# Designing a minibinder against the ferric uptake regulation protein

The target was a bacterial ferric uptake regulation protein.

Target sequence: MKAKKEEEIFADYASRKNLKHSGRRDAILKIFLKSEKHLTVDELFQLARKASPGIGYATIYRTLKHFCASGLCREFKCEDGFTRYEHLYGHEHHDHLICTQCGKFVEVVHPSIEKLQAQIAEREGFILTKHKLELYGVCKNCRKK

Starting binder: SEEEEDKLIDQLYKVFKEAGIPPNADYLKALLKGKDYGKYKLSKKELKKIKKEVKILKKALKS

Predicted starting complex, target first:
Amino acid sequence: MKAKKEEEIFADYASRKNLKHSGRRDAILKIFLKSEKHLTVDELFQLARKASPGIGYATIYRTLKHFCASGLCREFKCEDGFTRYEHLYGHEHHDHLICTQCGKFVEVVHPSIEKLQAQIAEREGFILTKHKLELYGVCKNCRKK
Amino acid sequence: SEEEEDKLIDQLYKVFKEAGIPPNADYLKALLKGKDYGKYKLSKKELKKIKKEVKILKKALKS
Repeated sequence: MKAKKEEEIFADYASRKNLKHSGRRDAILKIFLKSEKHLTVDELFQLARKASPGIGYATIYRTLKHFCASGLCREFKCEDGFTRYEHLYGHEHHDHLICTQCGKFVEVVHPSIEKLQAQIAEREGFILTKHKLELYGVCKNCRKK
Repeated sequence: SEEEEDKLIDQLYKVFKEAGIPPNADYLKALLKGKDYGKYKLSKKELKKIKKEVKILKKALKS
């Protein structure tokens, strides 16, 4: 359902950019969409080479940049120096705490925040269909000083 | 070209893995452009090996 929607988003992007069809990119997309983690390039590379030996590290890097340019994912740089890539699934809530130092990812849900978001949308005359909340900070382990 | 850059990035990835340095794609691309290594915490031995391999790769790219 919503994975099908993400595949359509990338297909539209690829058509607009005149990218040649690539079975390797299709395989990478499916692996990326199955992952619930924020992935580094190396982490996705390790997953992808299990399914398709011969995929290069640079191919993973370029493909992730295409995914971000298409709107499928967002990248964020952590204080450890590594860029991590997050995709959105079609869950009802996309609320996350994200550690800027290590990239730790925590799904959060709070009814009061959801109520306020609905109130904001109503005040502006919007029908709210989905939302995303990302809170960037430092996780408990990285805070140890 | 993109193909040449990709080959060099793949080679740099192998250098990092052999040296036991966690690969960082943005950093590898920066190294190809002659940019500073940044705040990457590398030992003197690791830095020497990487600088040597970058010189070799850049020379090959110019060929």

Every structure and outcome here was computed, and nothing was measured in the laboratory.

## The first helix and the binder's periphery

Trial 1 made two substitutions, E2D+D10I. The binder's Glu2 rested against target Arg62, while its Asp10 hydrogen-bonded to the backbone of target Tyr57 and Ala58. The modelled interface deteriorated sharply, and the starting design remained the running best. The variant could not be placed reliably. Isoleucine's side chain cannot accept hydrogen bonds, a plausible cause, although the shortened Glu2 may have contributed.

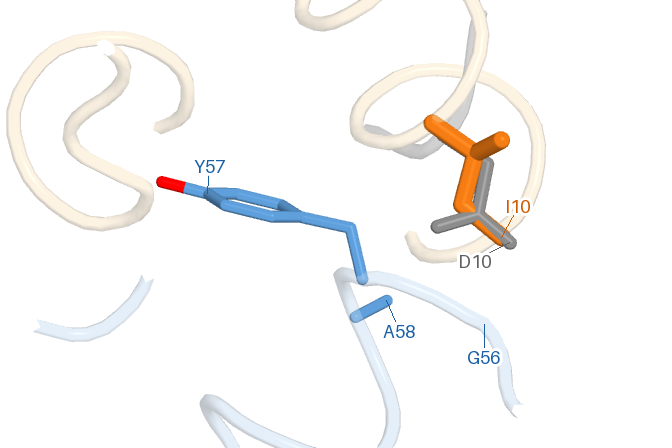
D10I near target Gly56, Tyr57 and Ala58, with the variant overlaid on the earlier pose, the old side chain gray, the new one orange and the target blue. In every panel, a dashed line is a polar contact in that particular model; some don't hold up in repeat predictions, and the text doesn't count them.

Trial 2, L32V+K62A, changed binder residues in the second and third helices, neither in steady contact with the target. The pair was predicted to strengthen binding and became the running best. The new residues made no steady contact either, so the contacts offered no explanation.

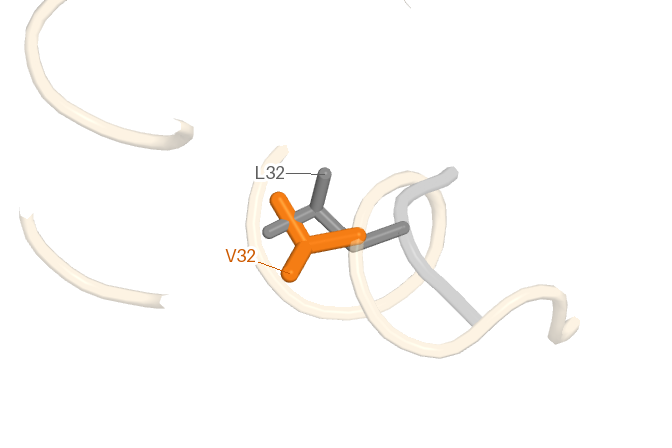
L32V, with no target residue near enough to show.

## The loops and the start of the second helix

Next came trial 3, A19M+P22K. The binder's Ala19 had no lasting target contact, and its Pro22 just grazed target Phe82. The modelled interface held level, so the running best stayed. Lys22 lay against Phe82, Met19 found no partner, and binder Tyr37 gained a hydrogen bond to target Lys77. Notice that extra contacts brought no net benefit.

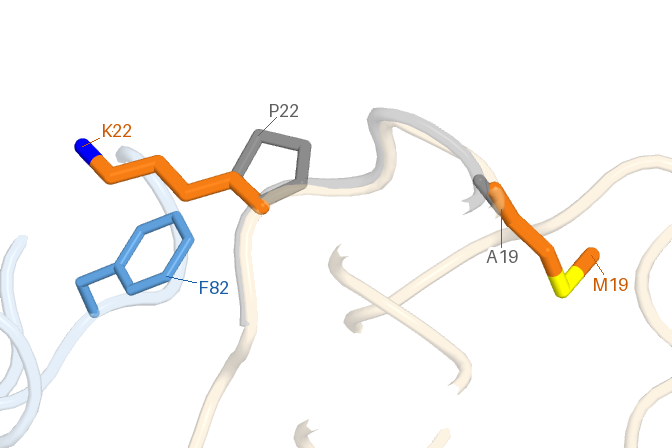
P22K and A19M, shown with target Phe82.

In trial 4, K17A+A25V, the binder's Lys17 had been brushing target Asp42 and Gln46. Its Ala25 had nestled among target Val41, Tyr57 and Tyr61, with a backbone hydrogen bond to Tyr57. The variant was predicted to weaken binding greatly and was dropped. Ala17 lost touch, while Val25 kept the same neighbours but not the hydrogen bond. A branched side chain may have crowded this spot, though losing the lysine could also have mattered.

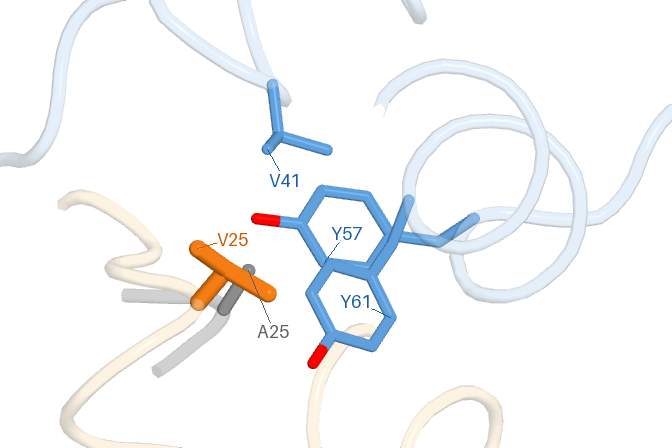
A25V among target Val41, Tyr57 and Tyr61.

Trial 5 was K17A+D26F, again removing that lightly touching lysine, along with binder Asp26, which at this stage hydrogen-bonded to target Thr83. Here the modelled interface deteriorated severely, and the running best stood. No dependable pose emerged. Phenylalanine probably suited this polar site poorly, being bulky and unable to replace the bond, but K17A shared the suspicion.

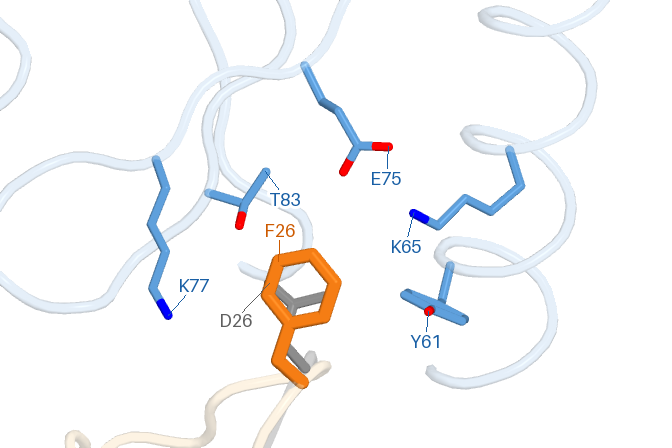
D26F near target Tyr61, Lys65, Glu75, Lys77 and Thr83.

With trial 6, Q11M+Y40S, the binder exchanged Gln11, which had no steady partner, and Tyr40, which leaned on target Phe82. Weaker binding was predicted, and the pair was discarded. Neither new residue held a contact, although binder Tyr37 picked up a hydrogen bond to target Lys77. The likelier cost was the aromatic packing, since serine offers little surface to a phenyl ring.

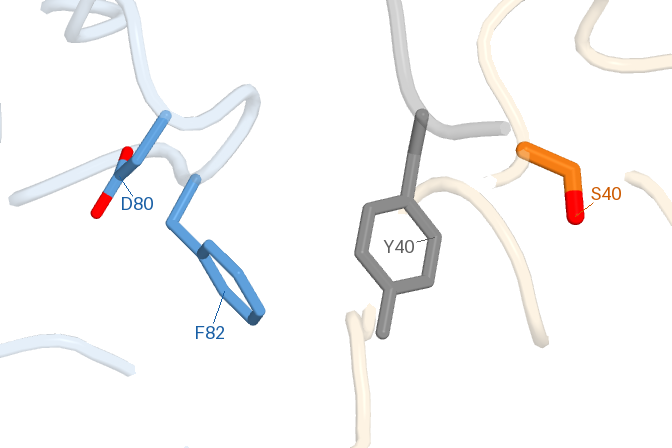
Y40S beside target Asp80 and Phe82.

## Around target Tyr57 and Tyr61

Trial 7 combined D6W+I9A. The binder's Asp6 touched target Ala58 and formed a salt bridge with target Arg62; its Ile9 sat against target Tyr57 and Ala58. The result was a steep deterioration of the modelled interface, and neither substitution was kept. The binder's position became uncertain. Removing a charge pair and shrinking a hydrophobic contact could each have done the damage.

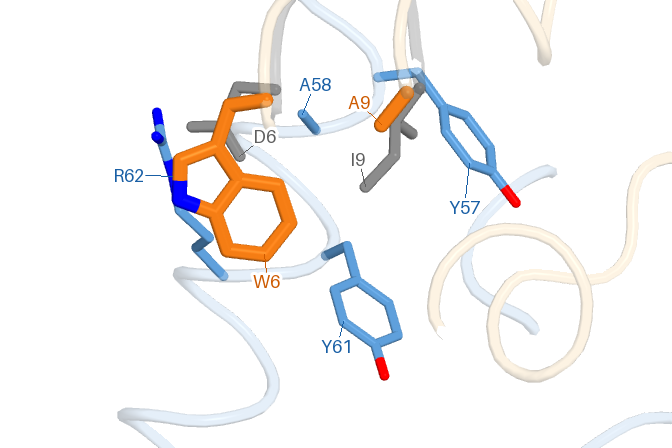
D6W and I9A facing target Tyr57, Ala58, Tyr61 and Arg62.

What about Y13K+D26Y, in trial 8? The binder's Tyr13 hydrogen-bonded to target Asp42 and Gln46 while covering target Phe45 and Tyr57, and its Asp26 bonded to target Thr83. This pair was predicted to weaken binding drastically and was set aside. It gave no trustworthy pose. Lysine presumably could not match tyrosine's combination of ring and hydroxyl, and a ring at position 26 may have been too large.

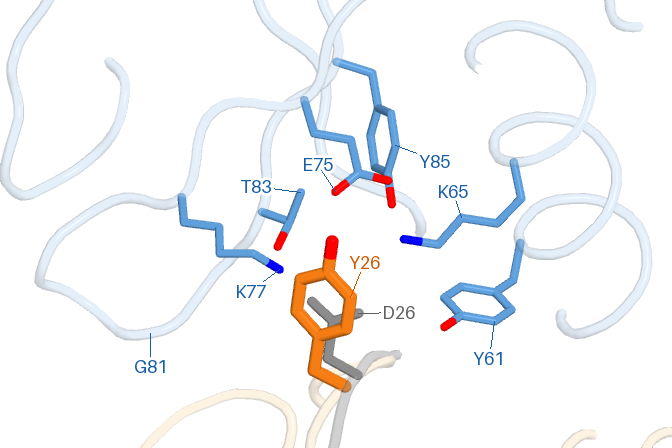
D26Y overlaid on the earlier pose, near target Tyr61, Lys65 and Thr83.

Trial 9, K14E+K29V, replaced two binder lysines. Lys14 had no steady contact, and Lys29 lay on target Tyr61. The modelled interface improved, making this the running best. Val29 kept the contact with Tyr61, Glu14 came just within reach of target Arg49, and binder Glu5 and Asp6 gained, respectively, a salt bridge and packing with target Arg62. Less positive charge may have suited this arginine-bearing surface, and valine may have suited the ring, but their effects were not separated.

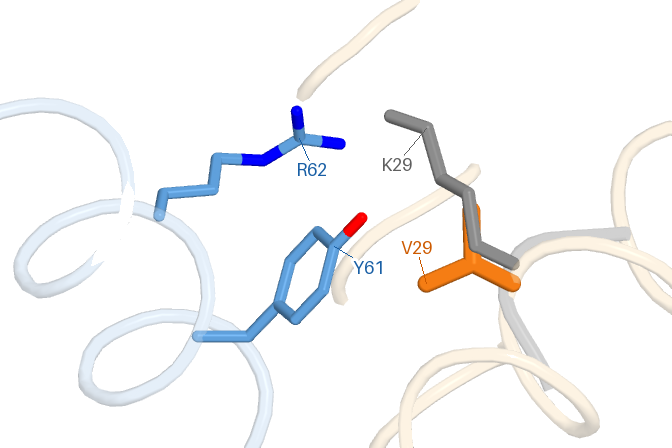
K29V beside target Tyr61 and Arg62.

## The edge around target Phe82 and Thr83

Trial 10 tested P22K+K33E. The binder's Pro22 still skimmed target Phe82, and its Lys33 made no regular contact. Binding was predicted to weaken, so the running best was unchanged. As in trial 3, Lys22 settled on Phe82 and binder Tyr37 bonded to target Lys77. Since that earlier variant had been neutral, suspicion fell on K33E, although Glu33 had no steady contact to explain it.

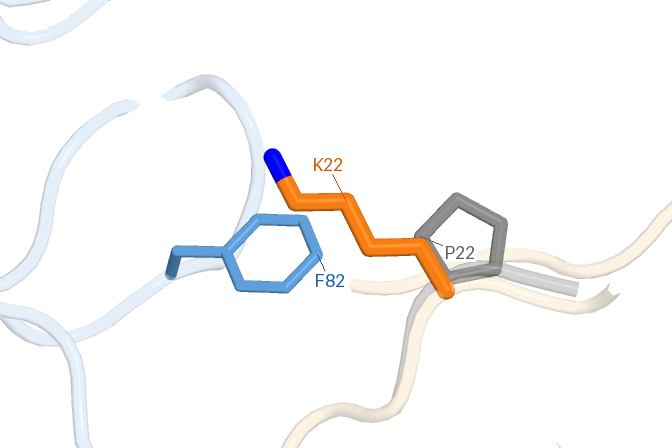
P22K next to target Phe82.

For trial 11, the substitutions were E5D+D26L, at the binder's salt bridge to target Arg62 and its hydrogen bond to target Thr83. The modelled interface deteriorated heavily, and both were rejected. Asp5 hardly reached Arg62, Leu26 only brushed target Tyr61 and Thr83, and binder Tyr37 lost its hydrogen bond to the backbone of target Gly81. Binder Pro22 pressed closer to target Phe82, but that apparently could not offset the lost polar contacts.

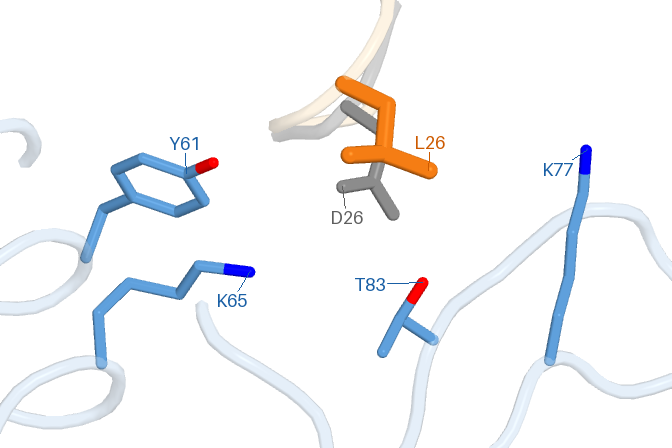
D26L near target Tyr61, Lys65, Lys77 and Thr83.

Trial 12, P22Y+Y37L, altered the binder's light touch on target Phe82 and its hydrogen bond to target Gly81. Much weaker binding was predicted, and the running best stayed. Tyr22 merely grazed target Asp42 and Phe82, and Leu37 lost contact. Binder Ala25 also lost its bond to target Tyr57, and binder Tyr40 left Phe82. Although binder Asp26 regained polar contacts with target Tyr61 and Lys65, the loops seemed to have been unseated.

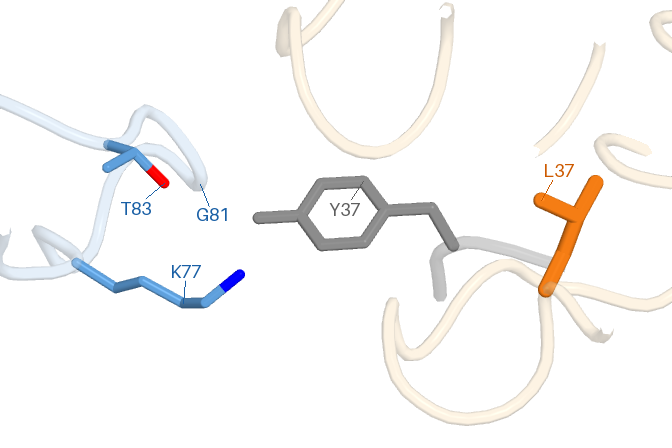
Y37L beside target Lys77, Gly81 and Thr83.

## The helices facing target Tyr57 and Arg62

In trial 13 we had E5W+I9D. The binder's Glu5 paired with target Arg62, and its Ile9 covered target Tyr57 and Ala58. The modelled interface deteriorated dramatically, so the variant went no further. No convincing placement was found. Burying a carboxylate against a hydrophobic patch was probably costly, and tryptophan could not preserve the salt bridge.

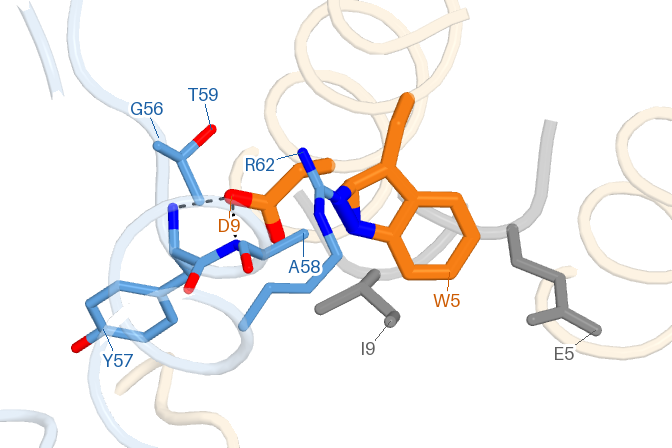
I9D and E5W near target Tyr57, Ala58 and Arg62.

Trial 14 introduced K7I+L28I. The binder's Lys7 had no consistent partner, while its Leu28 rested on target Tyr57. These substitutions were predicted to strengthen binding and were carried forward as the running best. Yet Ile7 made no steady contact, Ile28 touched Tyr57 only faintly, and binder Asp10 stopped packing against target Gly56. The contacts did not explain the gain, which may have arisen within the binder's own fold.

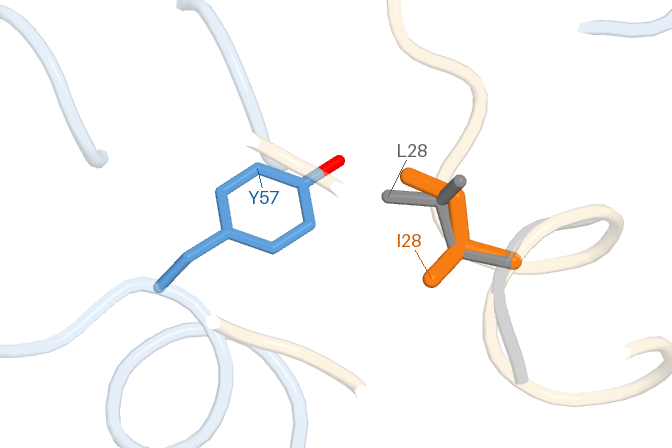
L28I beside target Tyr57.

Then came trial 15, A25T+D26E, at the binder alanine tucked among target Val41, Tyr57 and Tyr61 and the aspartate bonded to target Thr83. The modelled interface deteriorated, and the running best was retained. Thr25 kept the packing and hydrogen-bonded to Tyr57. Glu26 still bonded to Thr83, but approached the like charge of target Glu75, and binder Tyr37 lost its bond to target Gly81. Repulsion or crowding may have outweighed new contacts elsewhere, including a salt bridge from binder Lys17 to target Asp42.

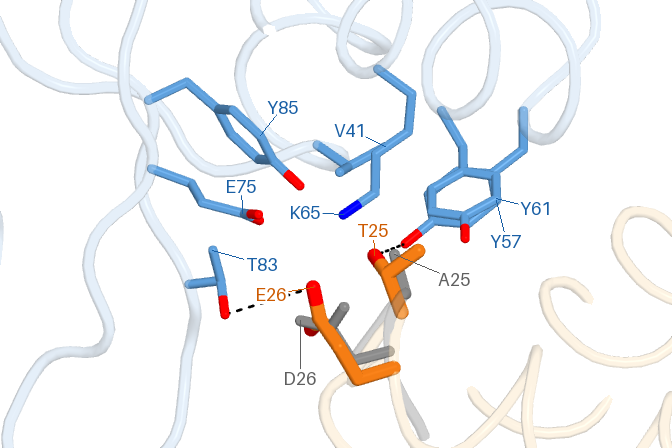
A25T and D26E near target Val41, Tyr57, Tyr61, Glu75 and Thr83.

## The binder's amino terminus and first loop

Trial 16 paired E2Q+P22K. The binder's Glu2 lay against target Arg62 in a salt bridge, and its Pro22 grazed target Phe82. Predicted binding was essentially unchanged, and the pair was not adopted. Gln2 kept the packing without the charge pair, Lys22 lay on Phe82, and binder Lys39 reached target Lys77. That salt bridge looked dispensable, perhaps because binder Glu5 and Asp6 also served Arg62.

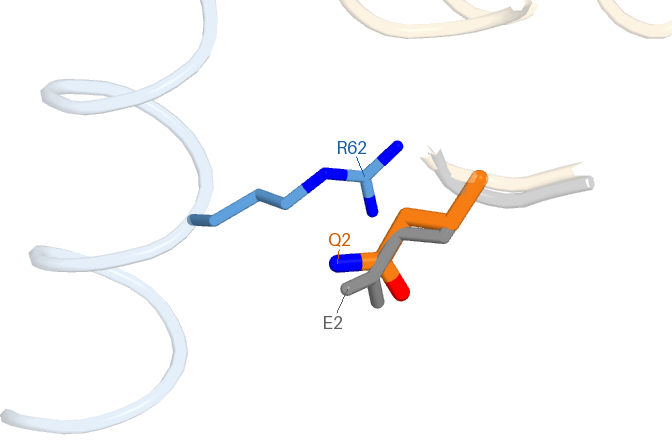
E2Q beside target Arg62.

Trial 17, E2Q+I21L, made the same substitution opposite target Arg62 and changed binder Ile21, a loop residue without steady target contact. The modelled interface neither improved nor deteriorated appreciably, leaving the running best in place. Gln2 again lay on Arg62, binder Lys39 again met target Lys77, and Leu21 found no partner. This supported the idea that position 2 did not need its charge.

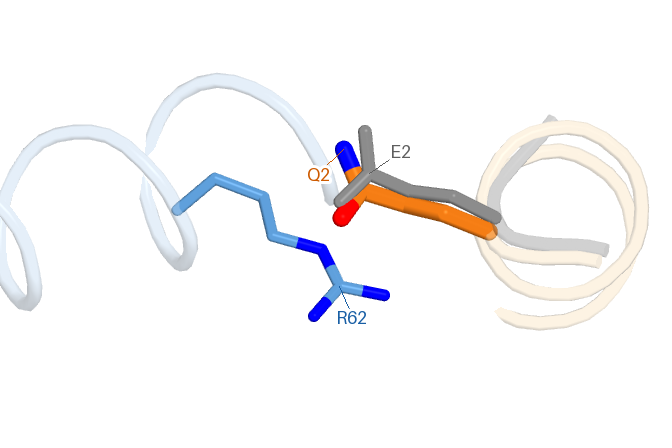
E2Q shown with target Arg62.

Trial 18 tried P23R+Y40R. The binder's Pro23 lightly touched target Asp42, Tyr57 and Phe82, and its Tyr40 lay on Phe82. The pair was predicted to weaken binding and was not kept. Arg23 only skimmed Tyr57 and Phe82, and Arg40 made no steady contact. Binder Lys17 gained a salt bridge to target Asp42, but binder Asn24 and Tyr37 lost their bonds to target Gly81, and binder Ala25 its bond to Tyr57. Losing proline's rigidity or tyrosine's ring may have shifted the loops.

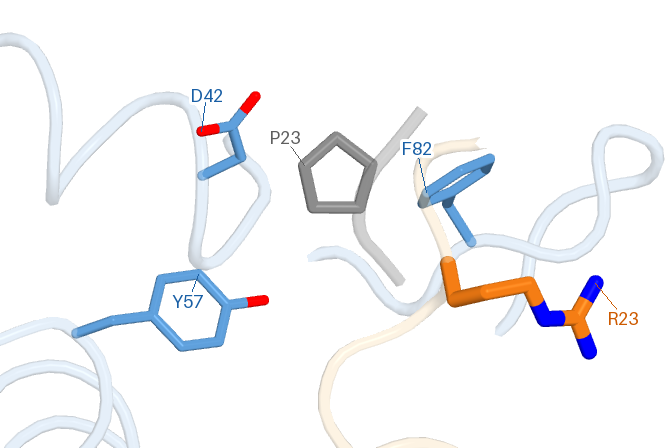
P23R near target Asp42, Tyr57 and Phe82.

## What this target wants from a binder

The overall best was the design from trial 14, carrying K7I+K14E+L28I+K29V+L32V+K62A. Its interface was modelled with confidence, and it was predicted to bind far more strongly than the starting design.

Final binder: SEEEEDILIDQLYEVFKEAGIPPNADYIVALVKGKDYGKYKLSKKELKKIKKEVKILKKALAS

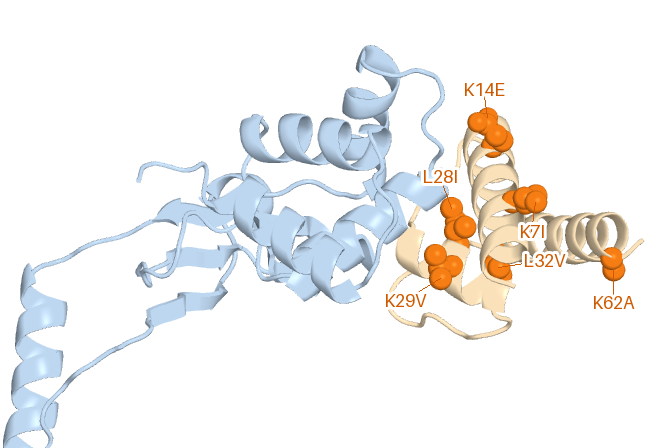
The final complex, with the target pale blue, the binder pale orange and side chains that differ from the start as orange spheres.

Substitutions always came in pairs, so preferences at single positions remained inferences. At the centre, the predictions favored covering target Tyr57 and its neighbours with a hydrophobic binder Ile9, a small Ala25 and a Tyr13 whose hydroxyl reached target Asp42 and Gln46. The binder's Val29 suited target Tyr61, and its Tyr40 supplied a ring for target Phe82.

Around that centre, they favored acidic binder residues: Glu5 and Asp6 for target Arg62, Asp10 for the backbone of target Tyr57 and Ala58, and the short Asp26 for target Thr83. Binder Asn24 and Tyr37 held the backbone of target Gly81, while position 2 tolerated a neutral glutamine.

The modelled gains came from positions with modest or no target contact, and each winning pair removed a lysine, though not every such removal helped. The predictions favored leaving the central contacts intact and avoiding a shrunken or charged residue at binder position 9, branching at 25, anything larger than aspartate at 26, and the loss of the tyrosines at 13, 37 and 40.